# Designing a nanobody against ribosomal protein bS16

A tryptophan was the only aromatic residue in this site on bS16, a protein of the bacterial small ribosomal subunit. It lay on a largely helical surface where lysines mingled with hydrophobic side chains. The binder was a 115-residue nanobody, with both chains numbered sequentially here rather than by an antibody scheme. All structures and binding effects below were predicted by computation, not measured in a laboratory.

Target: MGVRIRLRRAGKTNAPFYQIIVADARAPRDGKFIEKLGYYDPRNENLHIKMDRLQEWVKKGAQLSNPVKVLVKRWQKEKGETSKEEVRNDEGTD

Starting nanobody: EVQLVESGGGLVQAGESLRLSCAASGSIADAYKVGWYRQPPGKQREGVAAIILGVITDYAESVKGRFAISKANAKNTVYLQMNSLRPEDTAVYYCKVVLGSTSYWGQGTQVTVSS

Predicted starting complex, target first:
């Protein structure tokens, strides 16, 4: 399966940010994608990842781009480092 | 519910190697993250090595090139190969496994490296 998980640039003229997407490996960088898994806003470093969906794609053989690997490492470290007492996380979806 | 038991710690001389094992009481094949942490004497617990989603490895800068994490799903076991040990690697080493939204920790195993 030639499926990749990568960043897609999005946002408005003065507010760029990135979508984390699943796409066919042969698709153009700005082309269609299969599913959106999250986002990253570099201006405020706001990050969100649907880890359950990402894990299912990886189980199916999807390959992560290097930038996505970096964001996943950060997401997992932040959740692990800040969840010292209980893994009860009520963060809303954005 | 998953219980984690670390083993393989001990006293060794600088330059030697140790292999730590973390045996899980249940399946870890679907873990989001498996990892090793350590707490040096008088210091805060720090991350050492992790496997995320089975495909991403992450290491502390101080152990890159010397330590290697691996996971054997068929044995429900996480390993840490520690080569070229140094006195500053002395710590209690803990295994961590994240399944869904739940983190599981082992009780720790002492590693002491003498010069």
């Amino acid at each position: 399966m030639g499926v990749r998980i990568r960043l897609r640039r999005a946002g408005k003229t003065n507010a760029p940010f990135y979508q984390i997407i699943v796409a066919d490996a042969r698709a153009p960088r700005d082309g269609k994608f299969i599913e959106k898994l999250g986002y990253y806003d570099p201006r405020n470093e706001n990050l969100h990842i649907k880890m359950d969906r990402l894990q299912e794609w990886v189980k199916k053989g999807a390959q992560l781009s290097n930038p996505v690997k970096v964001l996943v490492k950060r997401w997992q470290k932040e959740k692990g480092e800040t969840s010292k007492e209980e893994v009860r996380n009520d963060e809303g979806t954005d | 519910e998953v219980q984690l038991v670390e083993s393989g710690g001990g006293l060794v001389q600088a330059g030697e190697s140790l292999r730590l094992s973390c045996a899980a009481s249940g399946s870890i094949a679907d873990a989001y993250k498996v990892g090793w942490y350590r707490q040096p004497p008088g210091k805060q617990r720090e991350g050492v090595a992790a496997i995320i989603l089975g495909v991403i490895t992450d290491y502390a800068e101080s152990v890159k090139g010397r330590f290697a994490i691996s996971k054997a799903n068929a044995k429900n076991t996480v390993y840490l190969q520690m080569n070229s040990l140094r006195p500053e690697d002395t710590a209690v080493y803990y295994c961590k496994v994240v399944l869904g939204s739940t983190s599981y920790w082992g009780q720790g195993t002492q590693v002491t490296v003498s010069s």

The starting nanobody met the target through its CDR1 and CDR2 loops. Each variant was made from the working design, meaning the best one so far, and compared with it.

## D58V+S101D

With D58V+S101D, the binder ranked far below the working design in predicted binding. Its D58, in CDR2, had rested against target K73, while S101, in CDR3, had no lasting contact. The variant had no reliable pose. Losing an acid beside a lysine may have hurt, but the two replacements could not be separated.

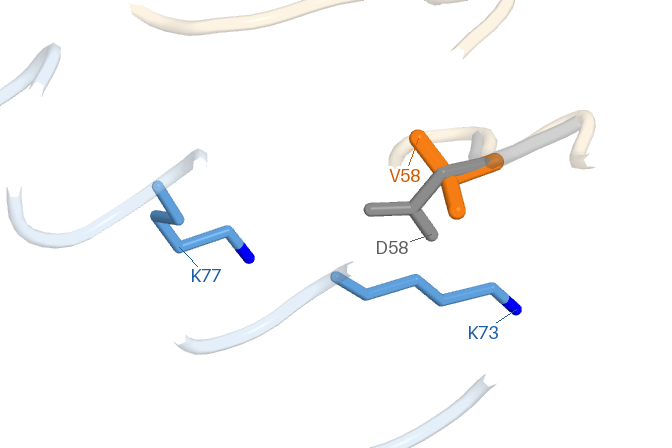
D58V laid onto the earlier pose near target K73 and K77, with the old side chain gray, the new one orange and target residues blue. These views use one predicted model apiece and draw its polar contacts as dashes; a bond that most other predictions lack is treated as absent in the text.

## D30E+D58S

The binder carrying D30E+D58S was predicted to underperform the working design badly. In CDR1, D30 had formed a salt bridge with target K59 and a backbone hydrogen bond to target Q55. Glutamate kept that charge on a longer arm, while serine removed the acid beside target K73. No dependable pose emerged to show which mattered.

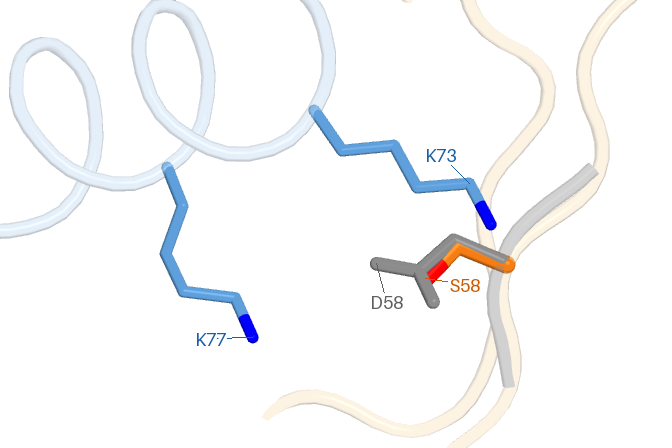
D58S laid onto the earlier pose, with target K73 and K77.

## I56Y

The binder was altered by I56Y, and its predicted grip loosened sharply. In CDR2, I56 had nestled among target L64, K69, V72 and K73. Lysine stems are hydrocarbon, so this patch offered a hydrophobic seat. Tyrosine gave no convincing complex, probably because its ring was too large for the space.

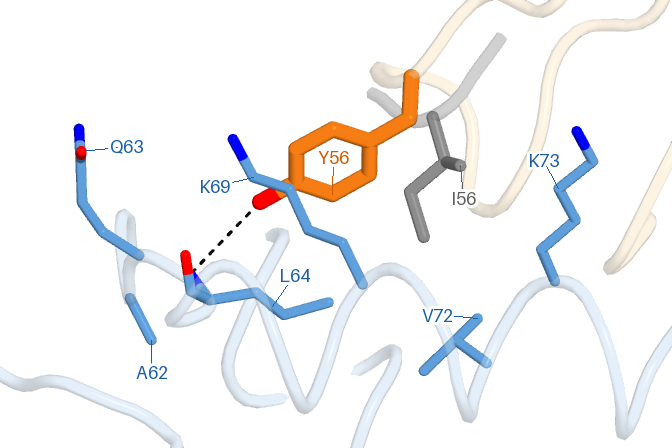
I56Y, with target A62, Q63, L64, K69, V72 and K73.

## Y32F+D58P

Y32F+D58P placed the binder far below the working design in computed binding, and left its pose uncertain. In CDR1, Y32 had lain against target M51, D52 and Q55. Phenylalanine removed only a hydroxyl, whereas proline removed a charge and constrained the CDR2 backbone. Proline was the likelier suspect, though it was not tested alone.

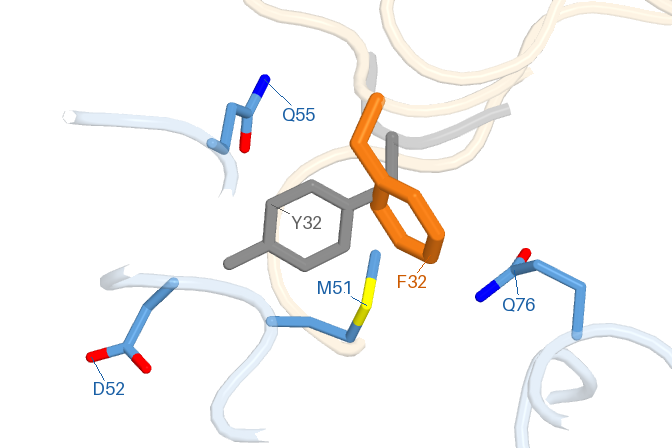
Y32F, with target M51, D52, Q55 and Q76.

## L53D

Carrying L53D, the binder fell far short of the working design in predicted binding. Its L53, in CDR2, had covered target M51, L54 and Q55. Aspartate yielded no trustworthy pose, plausibly because burying a charge against hydrophobic residues strips away water without supplying a partner.

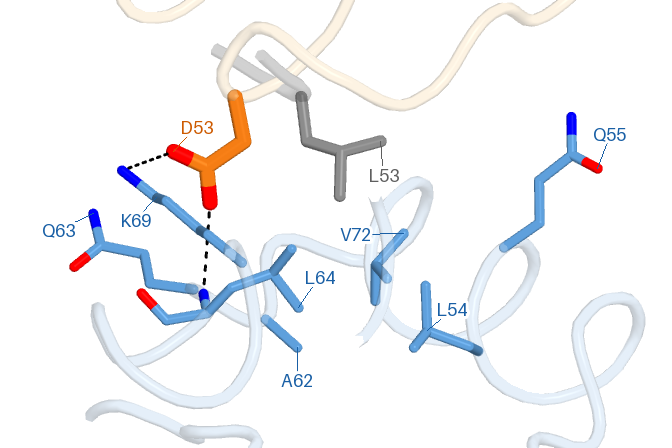
L53D, with target L54, Q55, A62, Q63, L64, K69 and V72.

## L53F+D58G+S103Y

After L53F+D58G+S103Y, the modelled grip was much looser and no clear pose remained. Phenylalanine added bulk where leucine had met target M51, L54 and Q55, and glycine removed the side chain beside target K73. In CDR3, S103 had only grazed target V87. Any of the replacements could have contributed.

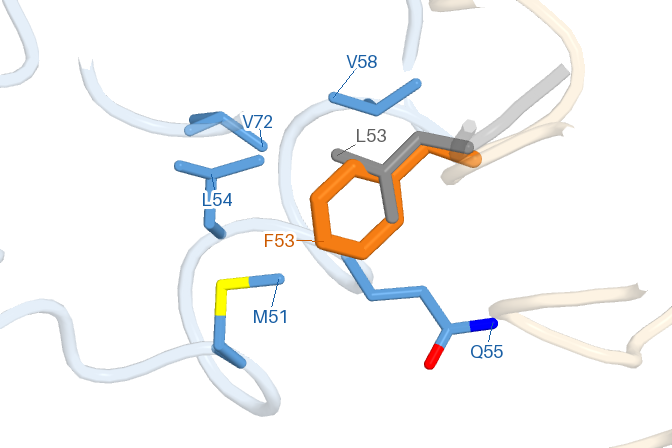
L53F, with target M51, L54, Q55, V58 and V72.

## K33Q+I56W+D58N

With K33Q+I56W+D58N, the binder was expected to rank far below the working design. In CDR1, K33 had just brushed target Q76. Tryptophan put another large ring into the seat of I56, and asparagine neutralized position 58. The complex could not be placed reliably, consistent with the crowding inferred for I56Y but not proof of it.

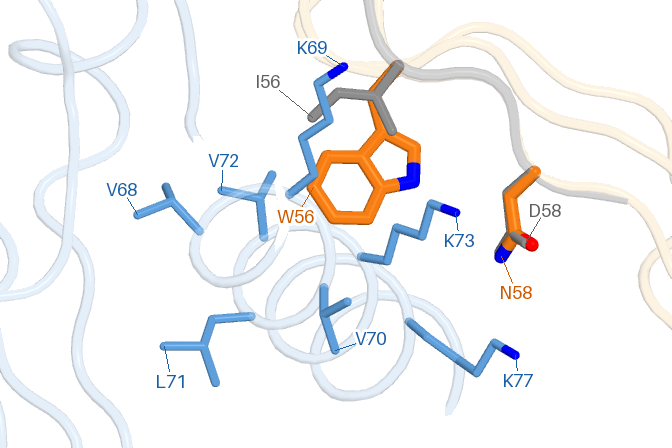
I56W+D58N laid onto the earlier pose, with target V68 through K73 and K77.

## D30N

The binder carrying D30N roughly matched the working design in predicted binding. N30 kept the backbone hydrogen bond to target Q55 and still leaned on K59, although the salt bridge was gone. The pose shifted, bringing binder Y32 against target Q76. The charge at position 30 therefore appeared dispensable, and the working design stayed unchanged.

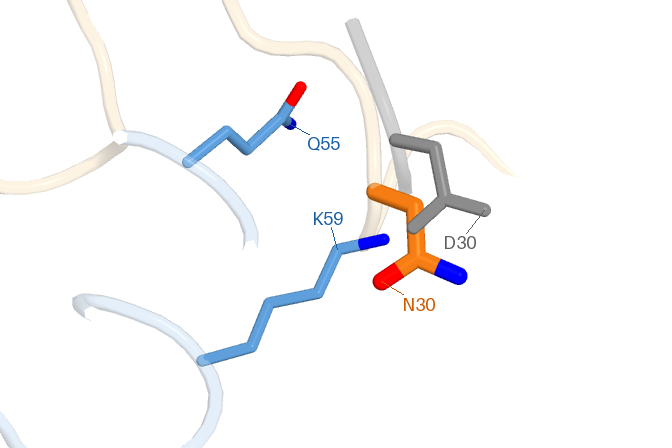
D30N, with target Q55 and K59.

## D30T+A31I+D58L

The replacements D30T+A31I+D58L greatly weakened the predicted hold, leaving no credible pose. Two beta-branched residues entered CDR1, where D30 had paired with target K59 and A31 had skimmed target Q55. Leucine displaced the acid beside target K73. Every variant lacking D58 had fared badly, but each had carried other replacements.

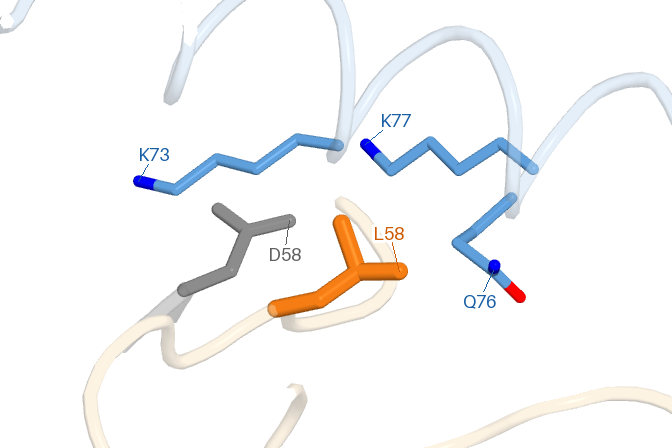
D58L, with target K73, Q76 and K77.

## D30Q+Y32F

With D30Q+Y32F, the binder ranked above the working design in predicted binding. Q30 rested on target K59 without the former salt bridge. The pose shifted: F32 lay against target M51 and Q76, leaving D52, and binder K33 gained a hydrogen bond to Q76. Binder L53 lost touch with M51, as did binder V55 with target V58.

A ring without a hydroxyl may have suited the methionine, though neither replacement could claim the gain alone. The result also suggested that Y32F had not been the problem in Y32F+D58P. This variant became the working design.

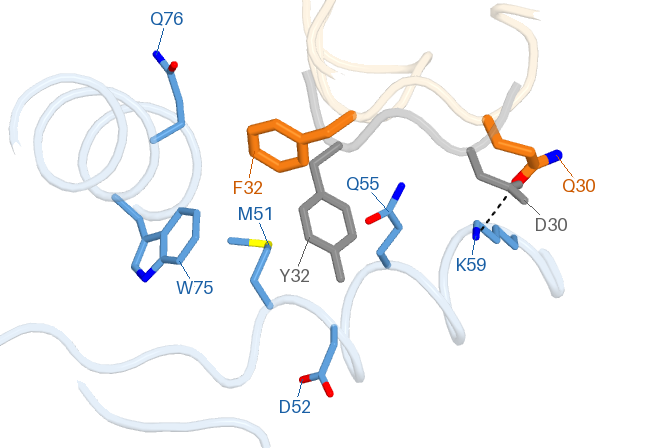
D30Q+Y32F, with target M51, D52, Q55, K59, W75 and Q76.

## V55Q

Carrying V55Q, the binder was predicted to outperform the working design. Its V55, in CDR2, had made only glancing contact with target L64 and K69. The new glutamine hydrogen-bonded to the backbone of target A62 and L64, lay against Q63 and L64, and made a backbone hydrogen bond to K69. As the pose shifted, binder W105 also met target E85.

Loops often leave backbone groups exposed, and a long amide that both donates and accepts hydrogen bonds probably suited this one. V55Q was carried forward.

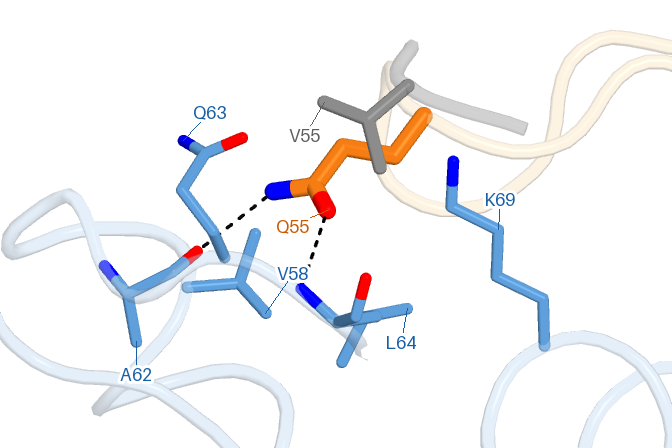
V55Q, with target V58, A62, Q63, L64 and K69.

## V98E+G100L+S101R

The binder was altered in CDR3 by V98E+G100L+S101R, and its predicted grip tightened. None of the old residues had held a lasting contact. L100 now covered target M51, D52 and Q55, while E98 only brushed Q76 and R101 found no steady partner. In the shifted pose, binder F32 reached target W75, and binder W105 left E85.

The added hydrophobic surface of leucine was the most plausible explanation, although it was not isolated. All three replacements entered the working design.

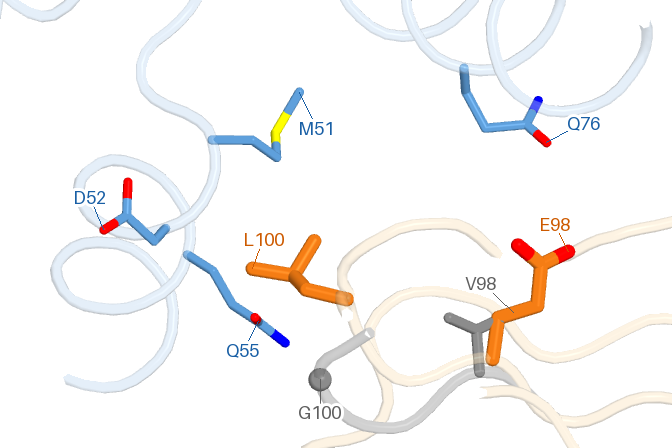
G100L+V98E, with the old binder laid onto the new pose beside target M51, D52, Q55 and Q76.

## A31S

With A31S, the binder ranked alongside the working design in computed binding. Serine, like alanine, scarcely reached target Q55, so its hydroxyl apparently added little. A31 was retained.

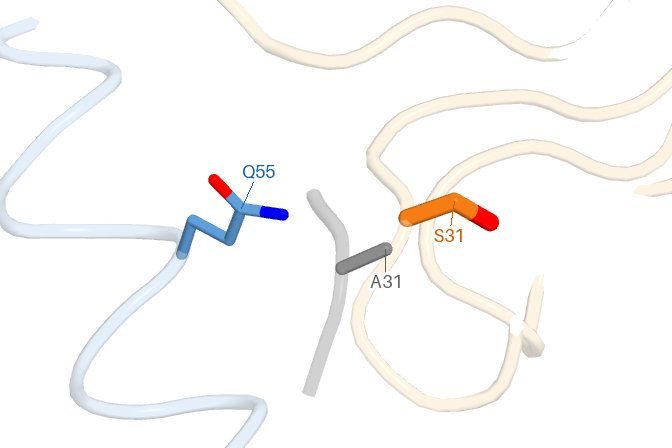
A31S, with target Q55.

## F32H+L53D+L100Q

The binder carrying F32H+L53D+L100Q was predicted to do far worse than the working design, with no settled pose. F32 had contacted target M51, W75 and Q76; L53 had met L54 and Q55; and L100 had covered M51, D52 and Q55. All three became more polar. L53D had been damaging alone earlier, so little could be inferred about the other two.

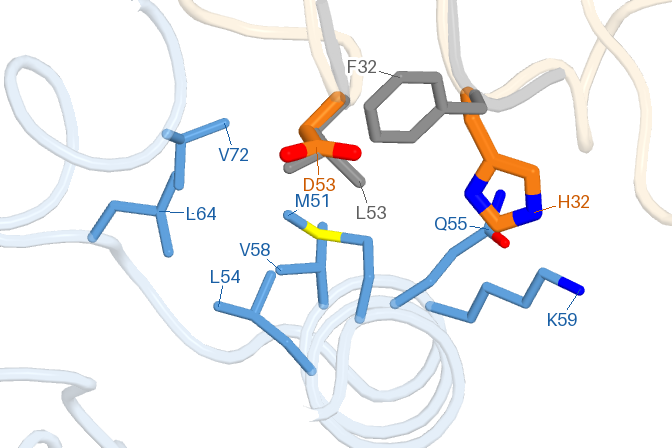
L53D+F32H laid onto the earlier pose, with target M51, L54, Q55, V58, K59, L64 and V72.

## Q55L+L100E

After Q55L+L100E, the modelled grip was far looser and the pose was unresolved. Leucine at binder position 55 had no amide to offer the backbone of target A62 and L64. Glutamate at position 100 brought an acid to the spot beside target M51 and D52. Lost hydrogen bonds and charge repulsion were both plausible causes.

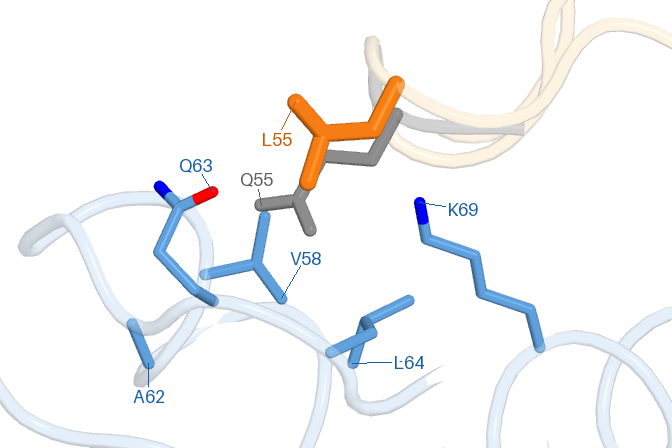
Q55L laid onto the earlier pose, with target V58, A62, Q63, L64 and K69.

## Q55E

With Q55E, the binder ranked below the working design in predicted binding. E55 stayed against target L64 and formed a salt bridge with K69, while binder T57 gained a backbone hydrogen bond to target K73. However, the hydrogen bonds to the A62 and L64 backbone disappeared. A carboxylate cannot donate to backbone carbonyls, and the new contacts apparently did not compensate.

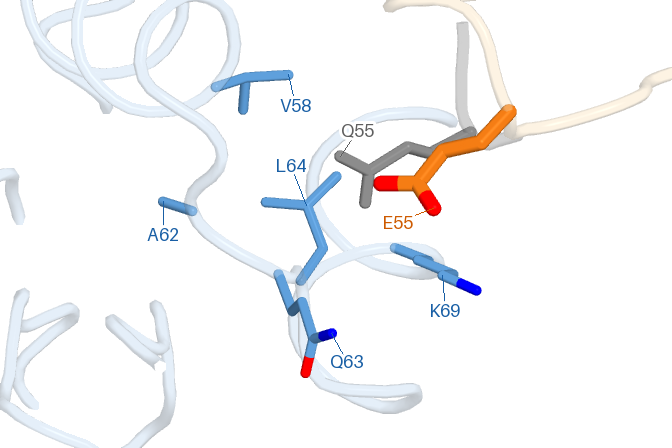
Q55E, with target V58, A62, Q63, L64 and K69.

## T57D

Carrying T57D, the binder about equalled the working design in predicted binding. Both residues at this CDR2 position only grazed target K73, so the added charge seemed too peripheral to help. T57 was kept.

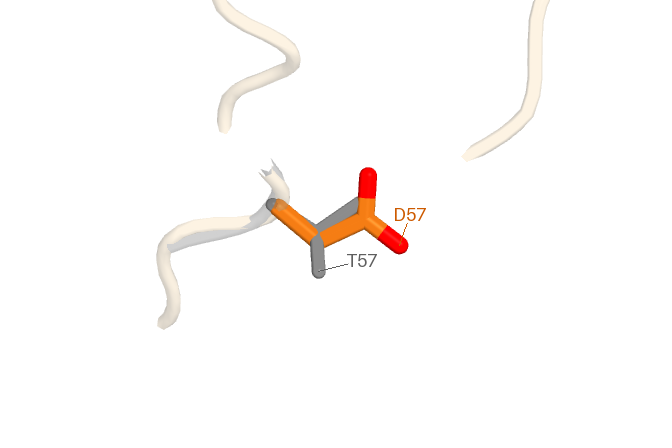
T57D, with the old binder laid onto the new pose and no target residue close enough to draw.

## L53F+D58K+L100K

The binder was altered by L53F+D58K+L100K, and its predicted grip loosened greatly. In the working design, D58 had formed a salt bridge with target K73, which a lysine would be expected to repel. Phenylalanine enlarged the residue against target L54 and Q55, and K100 replaced the leucine covering M51. With no reliable pose, the blame could not be divided.

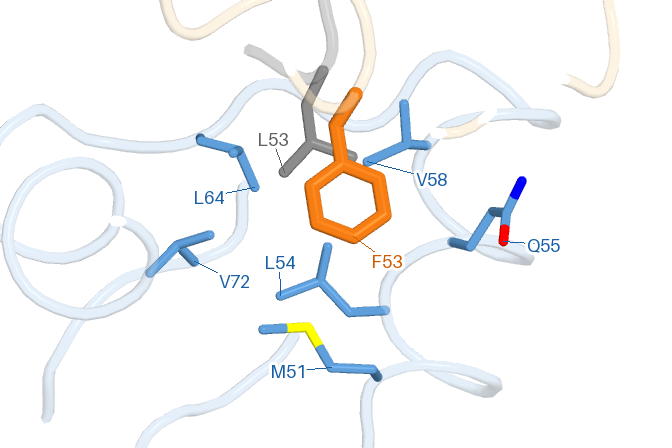
L53F, with target M51, L54, Q55, V58, L64 and V72.

## The final design

The best design overall carried D30Q+Y32F+V55Q+V98E+G100L+S101R. It ranked far above the starting nanobody in predicted binding, and its interface was modelled with confidence.

Final nanobody: EVQLVESGGGLVQAGESLRLSCAASGSIAQAFKVGWYRQPPGKQREGVAAIILGQITDYAESVKGRFAISKANAKNTVYLQMNSLRPEDTAVYYCKVELLRTSYWGQGTQVTVSS

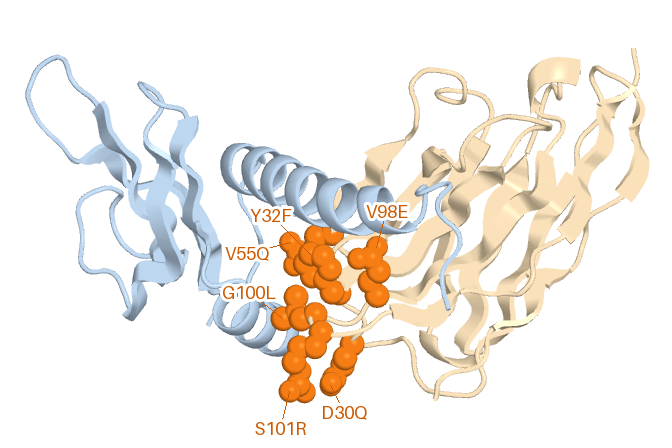
The final complex, with the target pale blue, the binder pale orange and side chains that differ from the start as orange spheres.

## What the target wanted from a binder

In CDR2, the predictions favored aliphatic residues of moderate size: L53 against target L54 and Q55, and I56 among target L64, K69, V72 and K73. At binder position 55, they favored a neutral amide that could hydrogen-bond to the backbone of target A62 and L64. D58 supplied an acid for target K73, although its importance was inferred only from combined replacements.

Around target M51, the favored design placed hydrophobic F32 and L100, with F32 also reaching W75. Binder K33 and I52 met target Q76. Position 30 accepted a neutral amide beside target K59, while the replacements at 31 and 57 made little difference when tested alone.

The clearest things to avoid were an acid at binder position 53 or 55 and a large ring at 56. Less certainly, the predictions argued against removing D58, enlarging L53 or making position 100 polar. Despite the site's many lysines, they favored good hydrophobic fit and matched hydrogen bonds over simply adding negative charge.